Client: The target is a DUF86 domain-containing protein from an unclassified Persephonella: MNTQTIQKRFNQYVDEEERDLQILKEDIKALKQFYPFEPDTIEKFLTDKEYLRILDQITYRFMKFQDTLARLIRYYLLLKGENVENMAVIDMINLAEKLGISINENLWFEMRALRNSLSHEYSNDYGQIAEALNRLIGFVEIFEKIIKEVKK

The starting minibinder is: QSAEKIIRDFRNAAYDFAEDYEKVKDGDDDDDDDLLESLQIAFQDIEYLLKKAAENKKDPELGKEIESLFLTLLFFVLTGDYESAKEYFSQ

Predicted starting complex, target first:
Amino acid sequence: MNTQTIQKRFNQYVDEEERDLQILKEDIKALKQFYPFEPDTIEKFLTDKEYLRILDQITYRFMKFQDTLARLIRYYLLLKGENVENMAVIDMINLAEKLGISINENLWFEMRALRNSLSHEYSNDYGQIAEALNRLIGFVEIFEKIIKEVKK
Amino acid sequence: QSAEKIIRDFRNAAYDFAEDYEKVKDGDDDDDDDLLESLQIAFQDIEYLLKKAAENKKDPELGKEIESLFLTLLFFVLTGDYESAKEYFSQ
């Protein structure tokens, strides 16, 4: 794969992440009047189909951002001249961290835990869902930082 | 990194793998490229955690525990019992 194709794919994944983040931010804004989220708030979201749709979209966009982040980091490292052909996602994340990107192994697995906690199909533990949603808001700032850092 | 955290991270990756695998296997016509990539990423996280568990010097039994969880995942997935896999790893 030549440098021109690598740059094109990198730009594509930056655009994809920016679009997903914008949607995520709009959905969070739609729910912000209920912040900080509590178990009773989550029960309301799950019983009102408009709020349920927003919560489902937050979950999907967060999951999508994490998966696209793996591709974004791969192409970032390729642009930096790194050999990533046989690297698993965590190896690439650790290398990106060493190069100054604000991502690490703990944040990666926390993202996976959060997207699982937000699935109402798993659990009726509204406290767990509320806690995950509150923590997810903090990830918006992290995502913005990562996008800014890879574009430098 | 604590043994409890490695087990929790493994359970979350295993759940996602089983869910994605079910969607791929039960899809009749076309696989979504995003779904196949999600499946691959979940498996790579599982492989990483297997290695991390095997290398854990503070808990020498952790490798065996994670291998047992992995074999349990394979049993459910290979027999097509995806609901059991998801239930088992959602705890």
């Amino acid at each position: 794969m030549n440098t021109q194709t690598i740059q094109k794919r990198f730009n594509q994944y930056v655009d994809e992440e920016e679009r997903d983040l914008q949607i995520l931010k709009e959905d969070i804004k739609a729910l912000k009047q209920f912040y900080p989220f509590e178990p009773d708030t989550i029960e309301k979201f799950l019983t009102d189909k408009e709020y349920l749709r927003i919560l489902d979209q937050i979950t999907y966009r967060f999951m999508k951002f994490q998966d696209t982040l793996a591709r974004l980091i791969r192409y970032y490292l390729l642009l930096k001249g790194e050999n990533v052909e046989n690297m698993a996602v965590i190896d690439m994340i650790n290398l990106a961290e060493k190069l100054g990107i604000s991502i690490n192994e703990n944040l990666w697995f926390e993202m996976r835990a959060l997207r699982n906690s937000l699935s109402h199909e798993y659990s009726n533990d509204y406290g767990q869902i509320a806690e995950a949603l509150n923590r997810l808001i903090g990830f918006v700032e992290i995502f913005e930082k990562i996008i800014k850092e890879v574009k430098k | 990194q604590s043994a409890e955290k490695i087990i929790r991270d493994f359970r979350n990756a295993a759940y996602d793998f089983a869910e994605d695998y079910e969607k791929v296997k039960d899809g009749d016509d076309d696989d979504d490229d995003d779904l196949l990539e999600s499946l691959q990423i979940a498996f790579q996280d599982i492989e990483y955690l297997l290695k991390k568990a095997a290398e854990n010097k503070k808990d020498p039994e952790l490798g065996k525990e994670i291998e047992s969880l992995f074999l349990t995942l394979l049993f459910f997935v290979l027999t097509g019992d995806y609901e059991s896999a998801k239930e088992y790893f959602s705890q």

Consultant: All structures and effects here are computed predictions, not measurements.

Client: The first round is D34E, in the binder's second helix. D34 touches target K64 and forms a salt bridge with R71, close to the like-charged E16. What happens?

Consultant: It is expected to help, and becomes the parent. E34 stays near target E16 and loses the other two contacts in this model, so the contacts don't explain the gain.

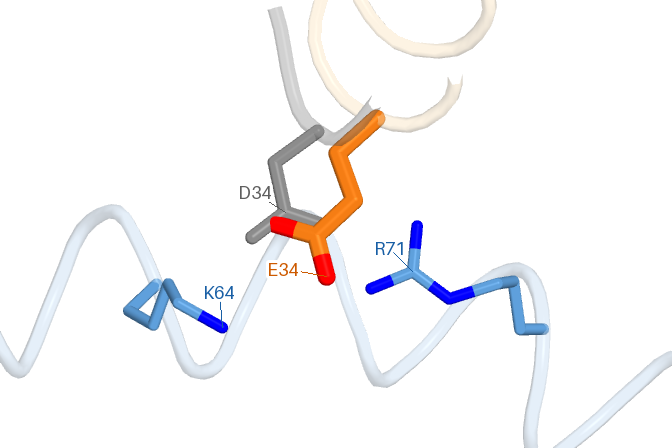
D34E beside target K64 and R71, with the old side chain gray, the new one orange and target residues blue. Throughout, dashed lines are the polar contacts of just the one model drawn; some don't hold up in repeat predictions, and the text doesn't count them.

Client: What about Y15K+Q44L? Y15 rests against target H120, while Q44 touches A88 and hydrogen-bonds to the V89 backbone.

Consultant: The pair is predicted to bind much worse. K15 only grazes target N116 and S119, and L44 just brushes V89. Leucine's side chain cannot hydrogen-bond, and lysine offers histidine no ring to lean on, so either loss could matter.

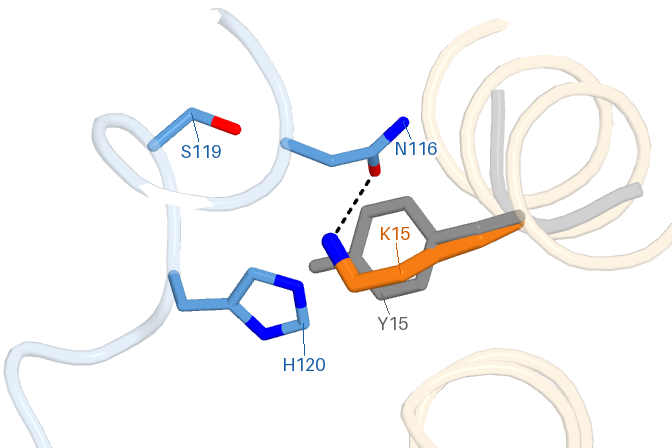
Y15K with target N116, S119 and H120.

Client: And D16Y+D45L? Both aspartates form salt bridges with target R112, and D45 also hydrogen-bonds to W108 and touches F109.

Consultant: This is predicted to diminish binding. Y16 meets target R115 and N116, hydrogen-bonding to the latter's backbone, and L45 lies against V89, I90, F109 and R112. The new contacts probably cannot repay the loss of the arginine's charged partners.

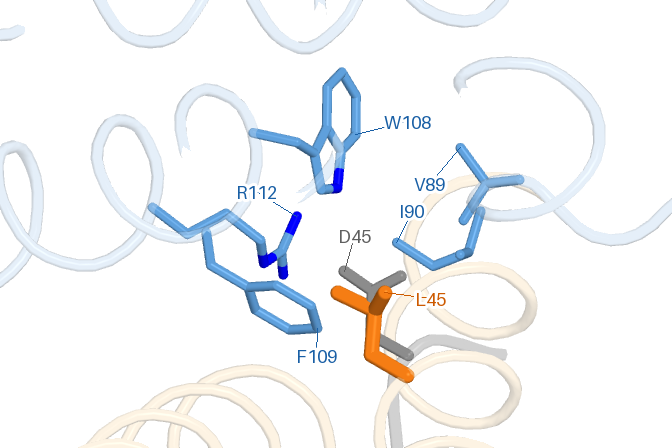
D45L among target V89, I90, W108, F109 and R112.

Client: What does D16F do alone, replacing that same partner of target R112?

Consultant: It is expected to hurt. The ring touches target R112, R115 and N116, but the salt bridge goes. As with tyrosine, a backbone hydrogen bond between binder N12 and target N116 also disappears, suggesting that a ring fits this polar patch poorly.

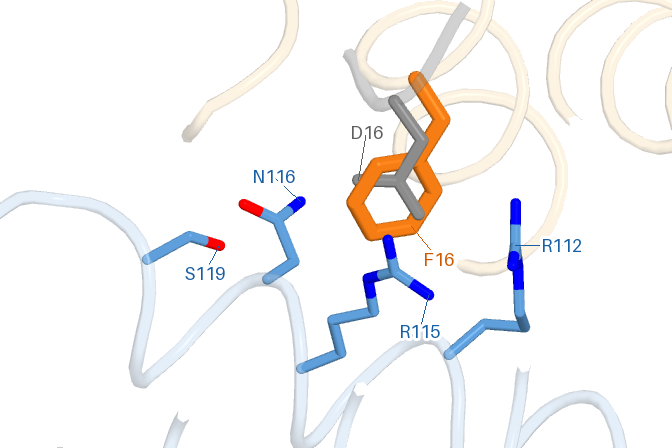
D16F with target R112, R115, N116 and S119.

Client: How about Q91A? Q91 ends the binder and has no lasting contact with the target.

Consultant: Predicted binding is essentially unchanged, and the parent stays. Alanine doesn't engage the target either, which probably explains it.

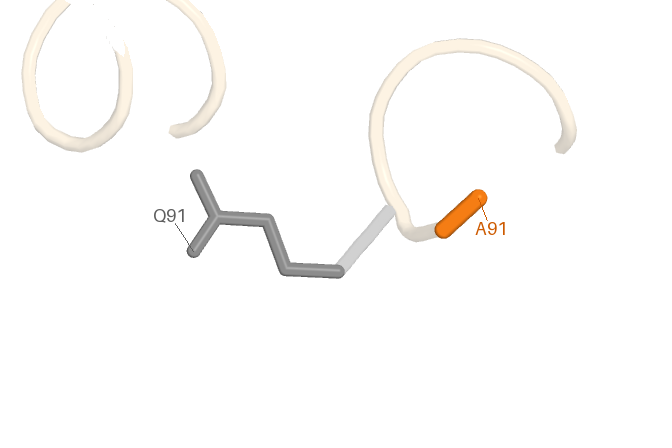
Q91A, with no target residue near enough to draw.

Client: Take Q44W+K52Y. Q44 contacts target A88 and the V89 backbone, and K52 forms a salt bridge with E105.

Consultant: Together they are expected to hurt badly. W44 touches target A88 and V89 without the hydrogen bond, and Y52 finds no regular partner. Two polar links vanish at once, and either may be responsible.

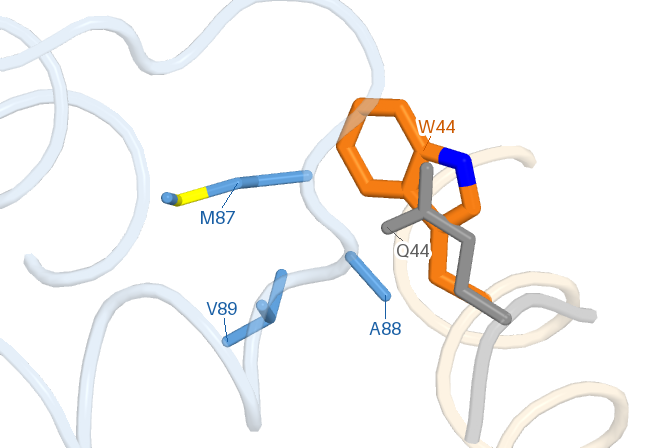
Q44W beside target M87, A88 and V89.

Client: What of D16S+I41V? D16 pairs with target R112, and I41 sits against V89 and W108.

Consultant: The pair is predicted to boost binding, and is carried forward. S16 hydrogen-bonds to target N116, and V41 keeps the W108 contact. Binder Y15 and Y48 also gain hydrogen bonds, to target H120 and N94. Smaller side chains may let the helices settle better, though neither mutation can be credited alone. Position 16 apparently can do without its charge.

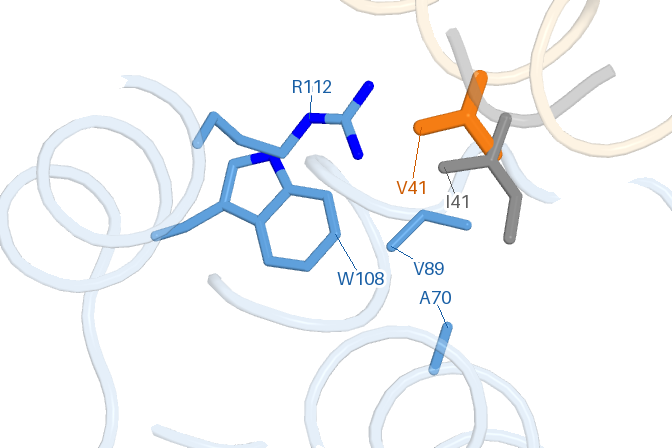
I41V with target A70, V89, W108 and R112.

Client: And Y15F+E19A? Y15 touches target N116 and H120, hydrogen-bonding to the histidine, while E19 has no consistent partner.

Consultant: They are expected to make little difference, so the parent stands. F15 keeps the contact with target N116 but loses H120, and A19 stays uninvolved. The tyrosine's hydrogen bond seems dispensable.

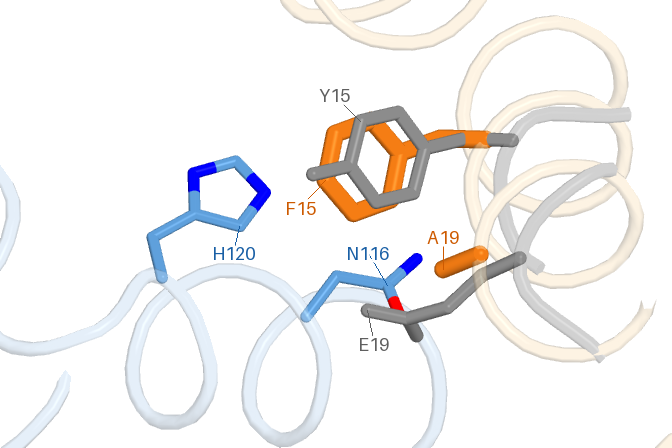
Y15F+E19A with target N116 and H120.

Client: What about Y48L? This second-helix tyrosine lies against target I90, E105 and F109, and hydrogen-bonds to N94 and E105.

Consultant: The mutant is predicted to bind far worse. Leucine still touches target I90 and F109 but makes neither hydrogen bond, and binder K5 loses its hold on target N106. This site probably needs both a broad ring for its hydrophobic part and a hydroxyl for its polar edge.

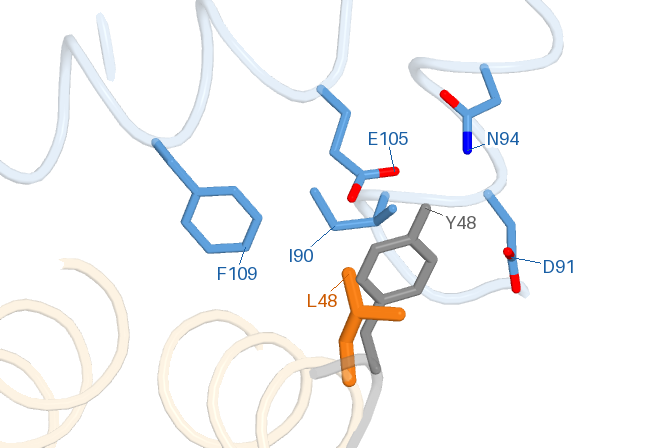
Y48L with target I90, D91, N94, E105 and F109.

Client: How does A42L+D45T fare? A42 only skims target R112, whereas D45 engages W108, F109 and R112.

Consultant: It is predicted to diminish binding sharply, and the binder shifts on the target. L42 has no stable contact, and T45 merely grazes target F109. Binder R8 finds a salt bridge with target E131, but K5 and D9 lose contacts. Added bulk at 42 or the missing carboxylate at 45 could drive the move.

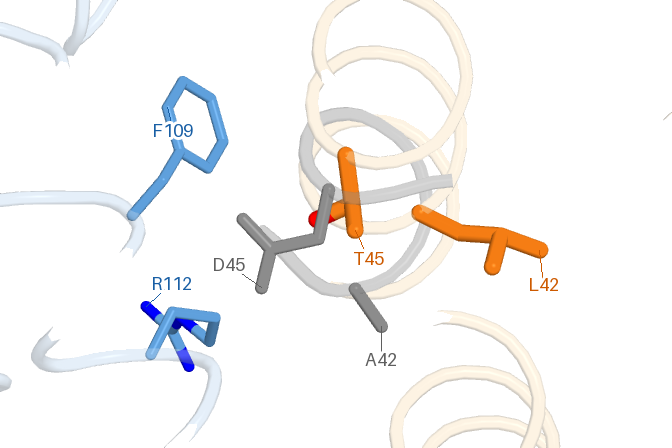
A42L+D45T with target F109 and R112, the old binder overlaid on the new pose.

Client: And S38N+K86M? S38 makes only glancing contact with target R112 and R115, and K86, in the fourth helix, has no regular partner.

Consultant: This design is predicted to bind better and becomes the parent. N38 hydrogen-bonds to target D67 and R71, while M86 remains out of contact. An amide both donates and accepts hydrogen bonds, which suits an acid next to an arginine. That makes N38 the likelier cause, although it isn't tested alone.

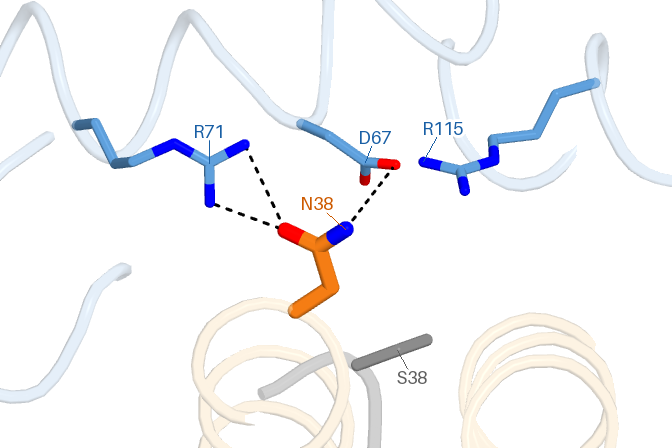
S38N with target D67, R71 and R115.

Client: What about Q44M by itself? Q44 still touches target A88 and hydrogen-bonds to the V89 backbone.

Consultant: It is expected to hurt severely. Methionine, similar in size, keeps the contact with target A88 but loses the hydrogen bond. Leucine and tryptophan lose it too, so this single mutation points to that bond as an anchor.

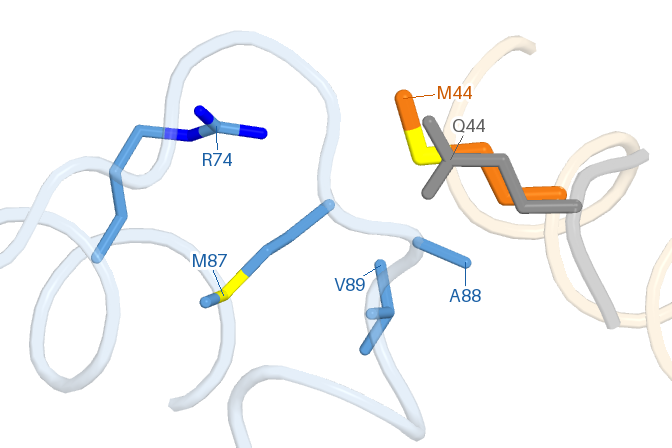
Q44M with target R74, M87, A88 and V89.

Client: Consider S16Q+D45S. S16 now hydrogen-bonds to target R112 and N116, and D45 holds W108, F109 and R112.

Consultant: They are predicted to diminish binding greatly. S45 preserves the hydrogen bond to target W108 and the F109 contact, but not the salt bridge. Q16 bonds to target R112 and touches R115, giving up N116. The lost charge at 45 is a plausible cause, as is the extra length at 16.

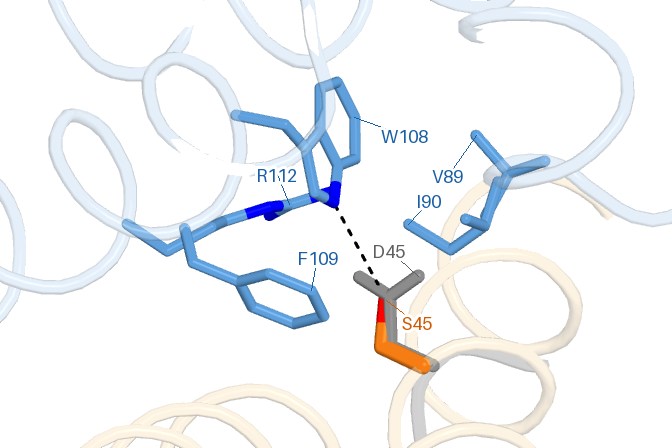
D45S among target V89, I90, W108, F109 and R112.

Client: What happens with E87H+S90L, near the binder's tail? Both old residues hydrogen-bond to target H120.

Consultant: Binding is predicted to stay about level, so the parent is retained. H87 touches target Y122, and L90 meets N116, Y122 and S123. These contacts may simply offset the lost hydrogen bonds.

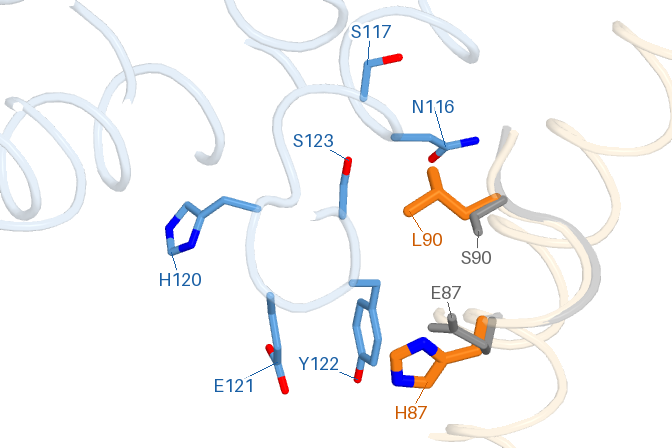
E87H+S90L with target N116, S117, H120, E121, Y122 and S123.

Client: And D9Y+S16Q, both in the first helix? D9 rests against target F109, and S16 bonds to R112 and N116.

Consultant: The result is predicted to bind much worse. Y9 keeps target F109 and adds a hydrogen bond to E110, while Q16 trades both of serine's bonds for one to R115. Glutamine fares poorly even with D45 intact, which casts suspicion on it, though Y9 may contribute.

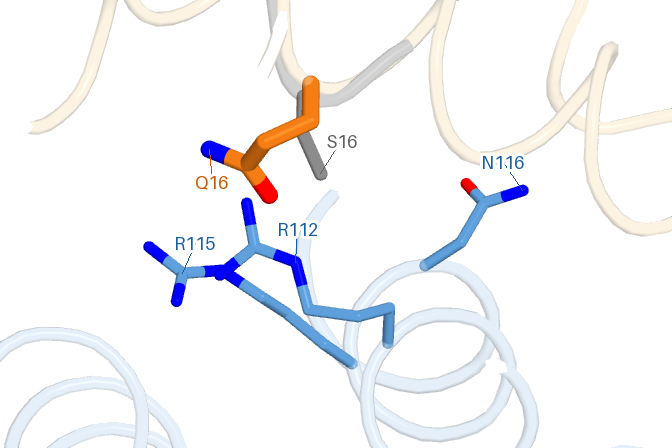
S16Q with target R112, R115 and N116.

Client: Which design comes out best?

Consultant: The one carrying D16S+D34E+S38N+I41V+K86M, which is predicted to bind far better than the start, with a confidently modelled interface: QSAEKIIRDFRNAAYSFAEDYEKVKDGDDDDDDELLENLQVAFQDIEYLLKKAAENKKDPELGKEIESLFLTLLFFVLTGDYESAMEYFSQ

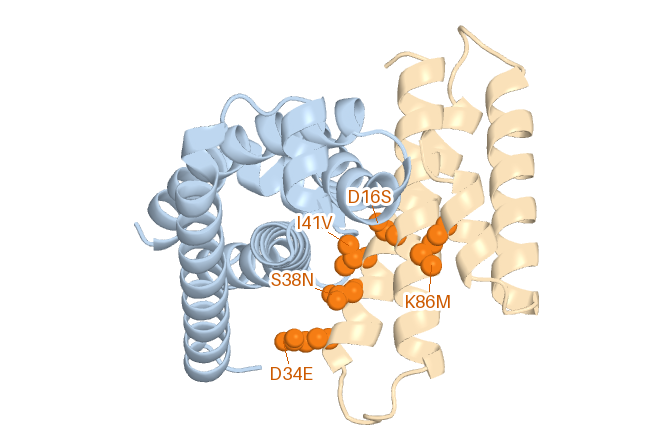
The final complex, with the target pale blue, the binder pale orange and side chains that differ from the start as orange spheres.

Client: So what does this target want from a binder?

Consultant: The predictions favor a second helix that combines hydrophobic contact with well-placed polar groups. The clearest cases are binder Q44, whose amide reaches the target's V89 backbone, and Y48, whose ring covers I90 and F109 while its hydroxyl meets E105. They also favor aspartate at 45, between target W108 and R112, although every replacement there comes with another mutation.

With similar caution, they favor valine at 41 against target W108, asparagine at 38 between D67 and R71, and a small polar residue at 16 facing R112 and N116. Glutamate beats aspartate at 34, and pairs with target R71 in the final model. Position 15 tolerates either tyrosine or phenylalanine, and the tail accepts change.

They argue against rings, and probably glutamine, at 16, against removing the charge at 45, and against swapping the hydrogen-bonding side chains at 44 and 48 for hydrophobic ones.